A phenylalanine sits in a long loop of Prophage pi2 protein 38 from Clostridia, beside a stretch of strands carrying both hydrophobic and charged side chains. Loop and strands together formed the site for a 121-residue nanobody (VHH). Nothing was measured in the lab: the structures are predictions, and every outcome was judged from the modelled interface.

The target, possibly one domain of the protein, was: MTQPEFYNLIQSAGYPVVYHSFKASEEDPTKPPYIIYLITGSNNIGADNKVKVKINKYRVELYTSKKDLEAEQSLENVFDNASIFYDKVEVYIDTESMLQIIYEVEI

The starting nanobody was: QVQLVESGGGLVQAGGSLRLSCAASGYTSSILEMGWFRQAPGKEREGVAAMYAVDGLTLYADSVKGRFTISRDKGKNTVYLQMDSLKPEDTATYYCAARVFKSDGRLSIQWGQGTQVTVSS

The predicted pose of the binder on its target:
């Protein structure tokens, strides 16, 4: 799935979505919940000018100001409804009771 | 507030190596990732390498893949940039950067002062 297609997909969870970029030079004014995503790699079949199947590795990061089951469920419903397999890791940021929830997705 | 201090810049011949260090201090538990940007005269500041705090995932710009390696000191808030096979186009001011979590949940980038790297032919 292309990056623009994936952006549109995860945007449907109903929270602000920003692509992680080395060239992001400005402070992000967005408050939780928000989503940051990036491409971490690709696994293309047929590695020629006409790739038959293009599989990208995405990291999707959900940030919440506390444990927020509604925000998590909204994003996971997007993945489930699209039949997307994901790995999930939850990380507590010990200041301000913030959570970083990391989803690893190949599509 | 997070403070970042770079060191290790200098003059090196093309094909040579240099190692940059960046030490973080202050409210370091707010750091989500640390990395390096560079800026050559007349160009925009560009990302070079980054490392996630949570799991150590590394990211590299295409122009430096295979030549540069980001690493960190275990148990410390210090990251390193090992720069091998240096080219004149690597000449720039190199900035340490940290993406930090603010108390209101917003993200911001904290910058170091920069260290000059000059690669001569």
């Amino acid at each position: 799935m292309t990056q623009p297609e994936f952006y549109n997909l995860i945007q449907s969870a109903g929270y602000p979505v920003v692509y992680h970029s080395f060239k992001a030079s400005e402070e992000d004014p967005t408050k939780p919940p928000y989503i940051i995503y990036l491409i971490t790699g690709s696994n293309n079949i047929g590695a020629d000018n006409k790739v038959k199947v293009k599989i990208n590795k995405y990291r999707v990061e959900l940030y919440t100001s506390k444990k927020d089951l509604e925000a998590e469920q909204s994003l996971e419903n997007v993945f489930d409804n699209a039949s997307i397999f994901y790995d999930k890791v939850e990380v507590y940021i010990d200041t301000e009771s913030m959570l970083q929830i990391i989803y690893e997705v190949e599509i | 507030q997070v403070q970042l201090v770079e060191s290790g810049g200098g003059l090196v011949q093309a094909g040579g190596s240099l190692r940059l260090s960046c030490a973080a201090s202050g409210y370091t538990s707010s750091i989500l990732e640390m990395g390096w940007f560079r800026q050559a005269p007349g160009k925009e500041r560009e990302g070079v390498a980054a490392m996630y705090a949570v799991d150590g995932l590394t990211l590299y710009a295409d122009s430096v893949k295979g030549r540069f390696t980001i690493s960190r000191d275990k148990g410390k808030n210090t990251v390193y940039l090992q720069m091998d096979s240096l080219k004149p186009e690597d000449t720039a001011t190199y900035y340490c950067a940290a993406r930090v979590f603010k108390s209101d949940g917003r993200l911001s980038i904290q910058w170091g002062q920069g260290t000059q790297v000059t690669v001569s032919s």

Numbering runs sequentially along each chain and follows no antibody scheme. All changes were in the binder, each mutant being made from the running best and compared with it.

The first mutant, Y27F, removed the hydroxyl from a CDR1 tyrosine that only grazed target T95. Its rank was essentially unchanged, and the starting design was kept. The phenylalanine made no lasting contact, suggesting that the hydroxyl mattered little at this stage.

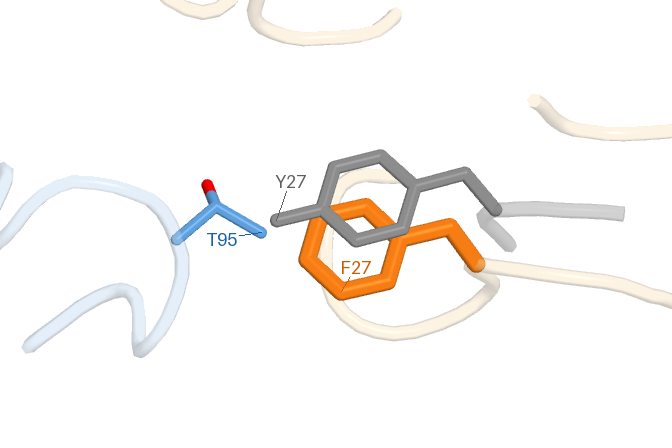
Y27F near target T95, with the old side chain gray, the new one orange and target residues blue, as in all the close-ups. In every panel, a dashed line is a polar contact in that particular model; some don't hold up in repeat predictions, and the text doesn't count them.

A50T/I109F enlarged a CDR2 alanine that brushed target F22, the loop phenylalanine, and a CDR3 isoleucine at the fringe of target A24 and S25. This mutant was a better predicted binder and became the running best. T50 now rested against target F22, and F109 against target A24. Closer packing on the loop probably helped, though neither change was tested alone.

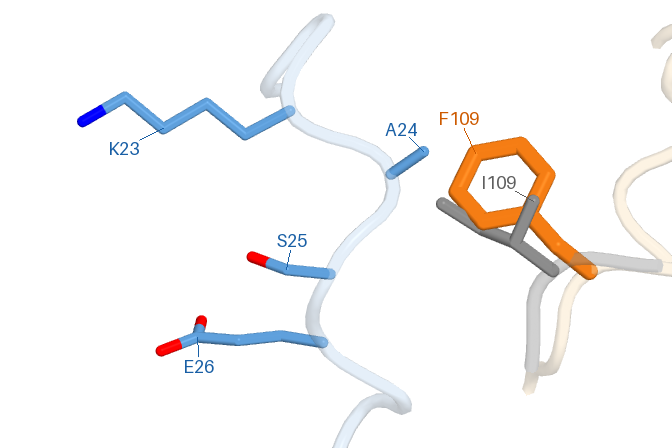
I109F beside target K23, A24, S25 and E26.

L32N put an amide in place of a CDR1 leucine lying on target Y63 and I93. It ranked higher and was carried forward. The asparagine hydrogen-bonded to target Y63 and Q100, while binder D104 gained contact with target K31. Although this patch looks hydrophobic, its hydroxyl and amide groups seem to favor a partner that can bond to them.

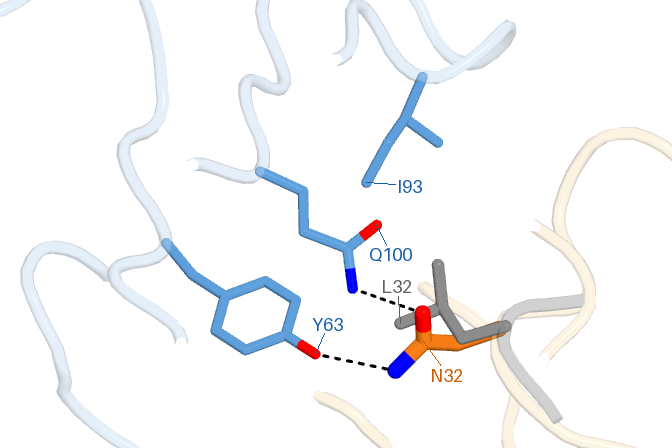
L32N with target Y63, I93 and Q100.

In CDR3, G105D/R106S altered a glycine whose backbone hydrogen-bonded to target Y34 and an arginine spread across target P29, T30 and K31. The pair was expected to reduce affinity and was set aside. D105 kept the backbone bond and met target P32 and M98, but brought its negative charge near target E96. S106 reached only target T30. Repulsion or lost packing could have been responsible.

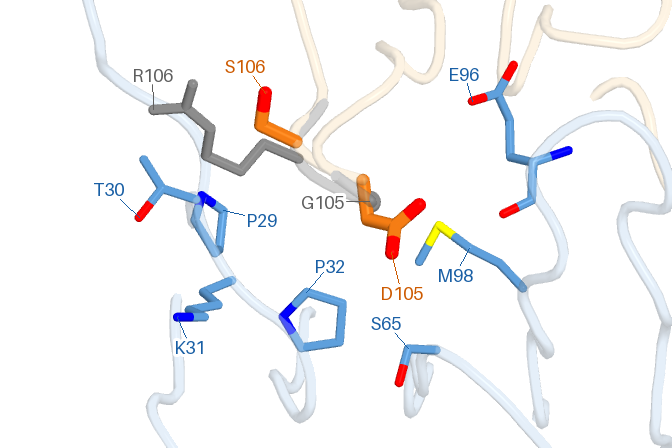
G105D/R106S among target P29, T30, K31, P32, E96 and M98.

G105D was then made alone, on the same glycine bonded to target Y34. It ranked far lower than the running best. The backbone bond disappeared, and binder D104 and R106 both left target K31. There may be little room here for an aspartate, or the loop may need glycine's flexibility. The serine in the previous mutant had apparently softened the damage.

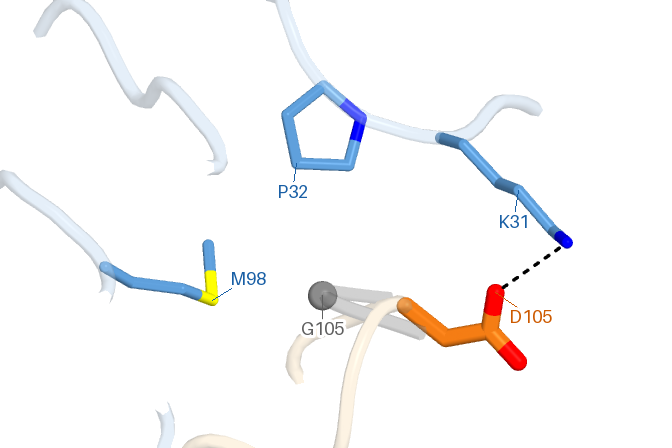
G105D near target K31, P32 and M98.

V54M/L59F/R99L/R106D changed both CDR2 and CDR3. Binder V54 had touched target V91, L59 had covered target H20, F22 and L38, R99 had bonded to the backbone of target S21, and R106 had lain along target P29 to K31. The result was a much poorer predicted binder. It could not be placed reliably on the target, leaving no contacts from which to assign a cause.

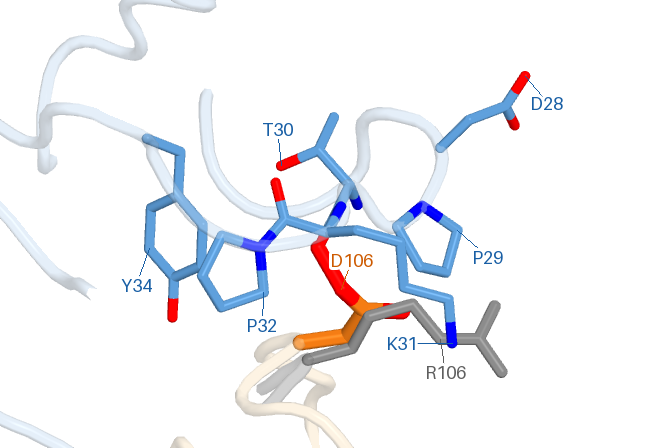
R106D with the target loop from D28 to P32, and Y34.

T50S/L59I/R106L/S108Y revisited L59 and R106, with those same contacts, along with T50 on target F22 and CDR3 S108, which skimmed target E27. This mutant ranked lower. S50 still met target F22 and L106 lay on target T30, K31 and Y34, but Y108 found no stable partner and I59 retained only target L38. Framework residues F37 and W111 also lost target A24. A looser hold on the loop may have outweighed a new salt bridge from binder E44 to target K23.

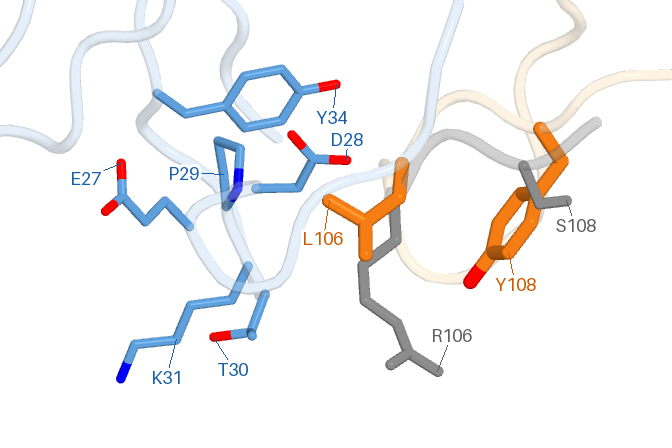
R106L/S108Y alongside target E27 to K31, and Y34.

S29I/R106S replaced a CDR1 serine touching target D94 and again shortened the arginine on target P29 to K31. Predicted affinity stayed about level, so the running best stood. I29 settled against target T95, and S106 touched only target P29. Either the arginine's broader contact was dispensable or the isoleucine made up for it.

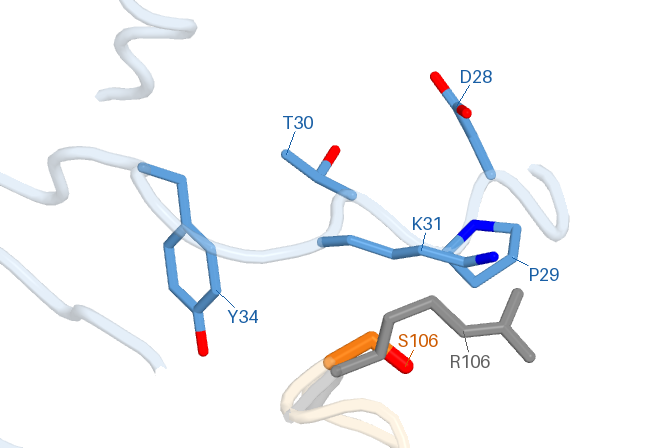
R106S near target D28, P29, T30, K31 and Y34.

Y52E swapped in an acid for the CDR2 tyrosine that rested on target E61 and hydrogen-bonded to it. It was a poorer predicted binder. The glutamate formed a salt bridge with target R59 but also sat close to target E61, and the bonds from binder N32 to target Q100 and binder R99 to target S21 were lost. Attracting one of these neighboring charges probably meant repelling the other.

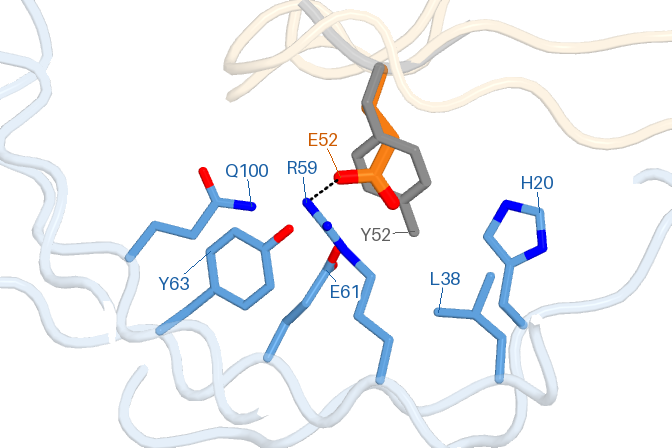
Y52E facing target H20, R59, E61, Y63 and Q100.

S29I/S30R/R106S/F109L repeated the changes at the serine on target D94 and the arginine on target P29 to K31. It also altered CDR1 S30, marginally in touch with target T95, and F109, which lay on target A24. The combination was expected to enhance affinity and took over as the running best. R30 formed a salt bridge with target D94 and a hydrogen bond with target S97. Binder I29 and Y27 also engaged target D94, the tyrosine through a hydrogen bond, and framework R45 reached target A24. S106 kept target P29, while L109 only skirted the loop. Since S29I/R106S had been neutral, the gain seems to have required S30R, F109L or both, with the new salt bridge the likelier explanation.

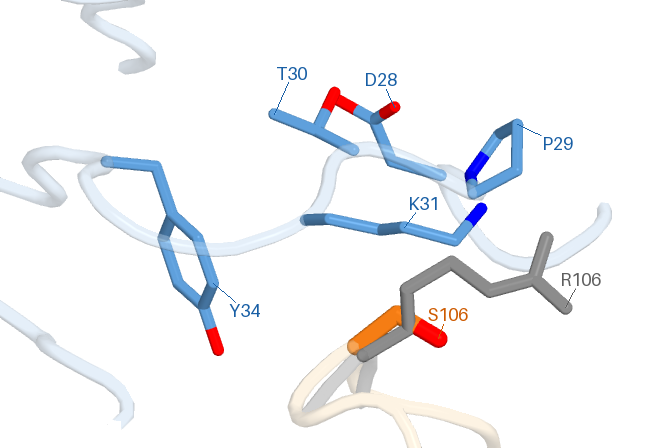
R106S, one of this mutant's changes, beside target D28 to K31, and Y34.

F101W enlarged the CDR3 ring seated on target Y63, I93 and M98. The mutant ranked below the running best. Tryptophan kept those partners and added target Q100, but binder R30 lost its bond to target S97. The extra bulk may have disturbed the neighboring CDR1 contacts.

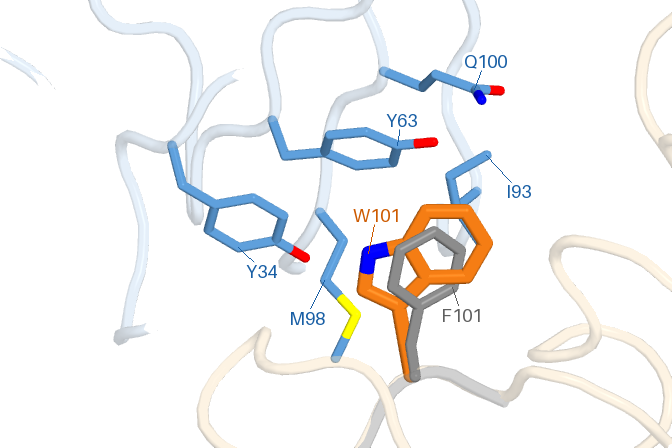
W101 replacing F101 among target Y34, Y63, I93, M98 and Q100.

V54F/R99I/D104E/S106P changed residues that contacted target V91, the S21 backbone, K31 and P29, respectively. A large drop in affinity was predicted. The nanobody shifted on the target: F54 added target I102, but I99 had no steady partner, E104 and P106 scarcely reached the loop, and binder Y27 and I29 left target D94. The displacement probably mattered, but it could not be traced to one change.

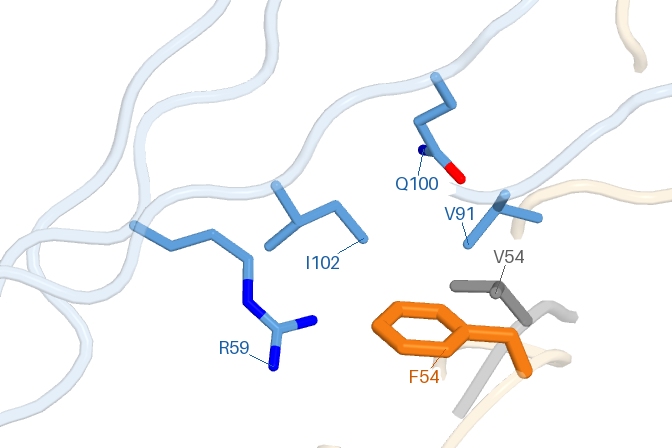
V54F with target R59, V91, Q100 and I102.

V54W/L57E/S106Y/L109V involved the valine on target V91, a CDR2 leucine on target R59, the serine on target P29 and the leucine skirting target K23 to S25. It ranked far lower, and no trustworthy binding orientation emerged. Every larger residue tried at binder position 54 had now appeared in a much poorer mutant. That hinted at crowding, although other changes always came with it.

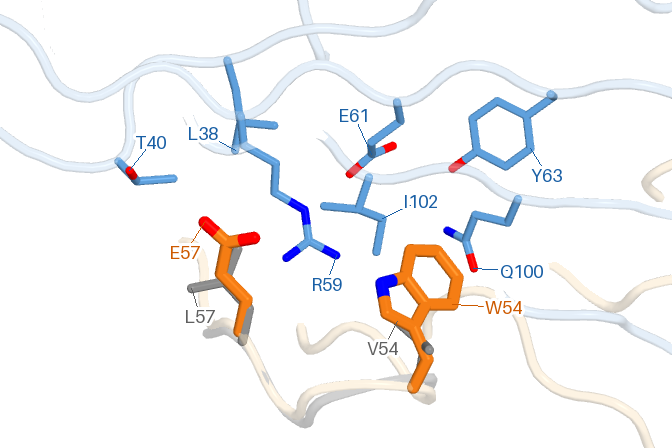
V54W/L57E, laid onto the earlier design's pose, near target L38, T40, R59, E61 and I102.

F101L put a smaller, nonaromatic side chain in place of the ring on target Y63, I93 and M98. It was a far poorer predicted binder. Leucine no longer reached target I93, binder R30 moved against that residue, and the CDR1 bonds to target D94 were lost. Taken with the tryptophan result, this suggested that phenylalanine's size and shape both filled the patch and helped hold CDR1 in place.

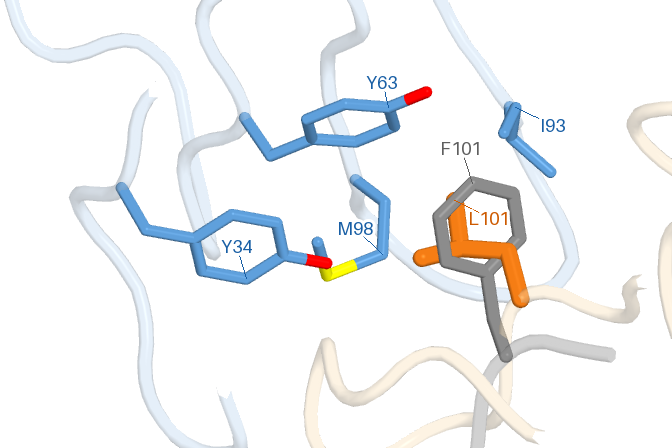
F101L against target Y34, Y63, I93 and M98.

Y52H exchanged the tyrosine, by now lying on target H20, R59 and E61 and bonded to the last, for a smaller polar ring. Affinity was expected to fall. Histidine hydrogen-bonded to target R59, E61 and Q100, but gave up target H20, and binder R30 lost target S97. As with glutamate, new polar contacts apparently could not replace the tyrosine's packing.

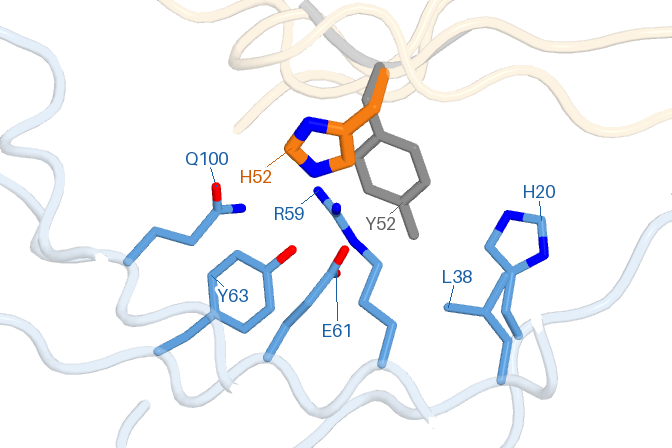
Y52H surrounded by target H20, L38, R59, E61, Y63 and Q100.

L59Q/D104Y changed the leucine on target H20, F22 and L38 and the aspartate against target K31. This mutant ranked much lower. Q59 held only target L38, and Y104 made just glancing contacts. Binder R30 traded target D94 for E96, and binder Y27 and I29 lost target D94 too. Either change could have caused this, though the retreat from target H20 and F22 resembled that seen with isoleucine at position 59.

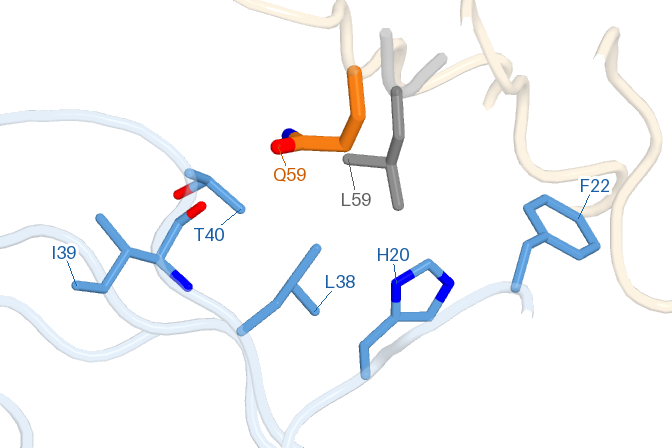
L59Q near target H20, F22, L38, I39 and T40.

I29S/R30S/N32L/S106R restored starting residues in place of I29 and R30 on target D94, N32 bonded to target Y63 and Q100, and S106 on target P29. The reversion was expected to reduce affinity sharply. The serines made little contact, L32 simply leaned on target Y63, and binder Y27 lost its bond to target D94. R106 bonded to the backbone of target P29 but lay near the like charge of target K31. Losing the polar network of CDR1 was the likeliest cost.

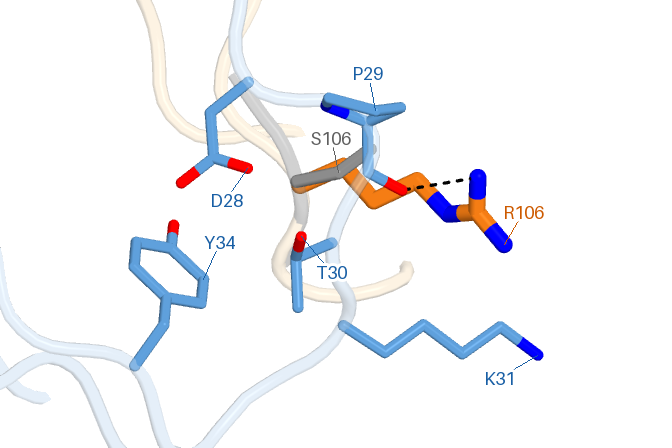
S106R next to target D28, P29, T30, K31 and Y34.

The best design overall was therefore the S29I/S30R/R106S/F109L mutant, which differed from the start by S29I/S30R/L32N/A50T/R106S/I109L. It ranked far higher than the starting nanobody, and its interface was modelled with confidence.

Its sequence was: QVQLVESGGGLVQAGGSLRLSCAASGYTIRINEMGWFRQAPGKEREGVATMYAVDGLTLYADSVKGRFTISRDKGKNTVYLQMDSLKPEDTATYYCAARVFKSDGSLSLQWGQGTQVTVSS

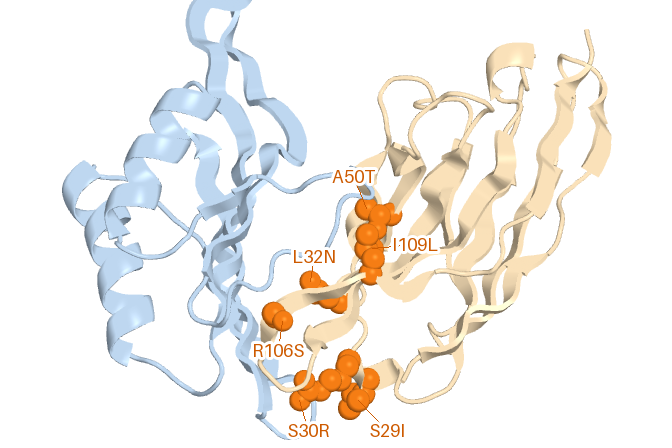
The final complex, with the target pale blue, the binder pale orange and side chains that differ from the start as orange spheres.

On the target's strands, the predictions favored asparagine at binder position 32 for target Y63 and Q100, phenylalanine at 101 for target Y63, I93 and M98, and tyrosine at 52 by target R59 and E61. Glycine at 105 preserved the backbone bond to target Y34. These preferences were each tested with single changes. Less directly, the predictions supported arginine at 30 for target D94, leucine at 59 for target H20, F22 and L38, and a compact valine at 54 for target V91. Binder F37, T50 and A61 completed the packing around target F22, while positions 106 and 109 accepted more than one side chain. The predictions argued against aspartate at 105, glutamate or histidine at 52, a larger or smaller residue at 101, and combinations that pulled the binder away from target F22 or D94.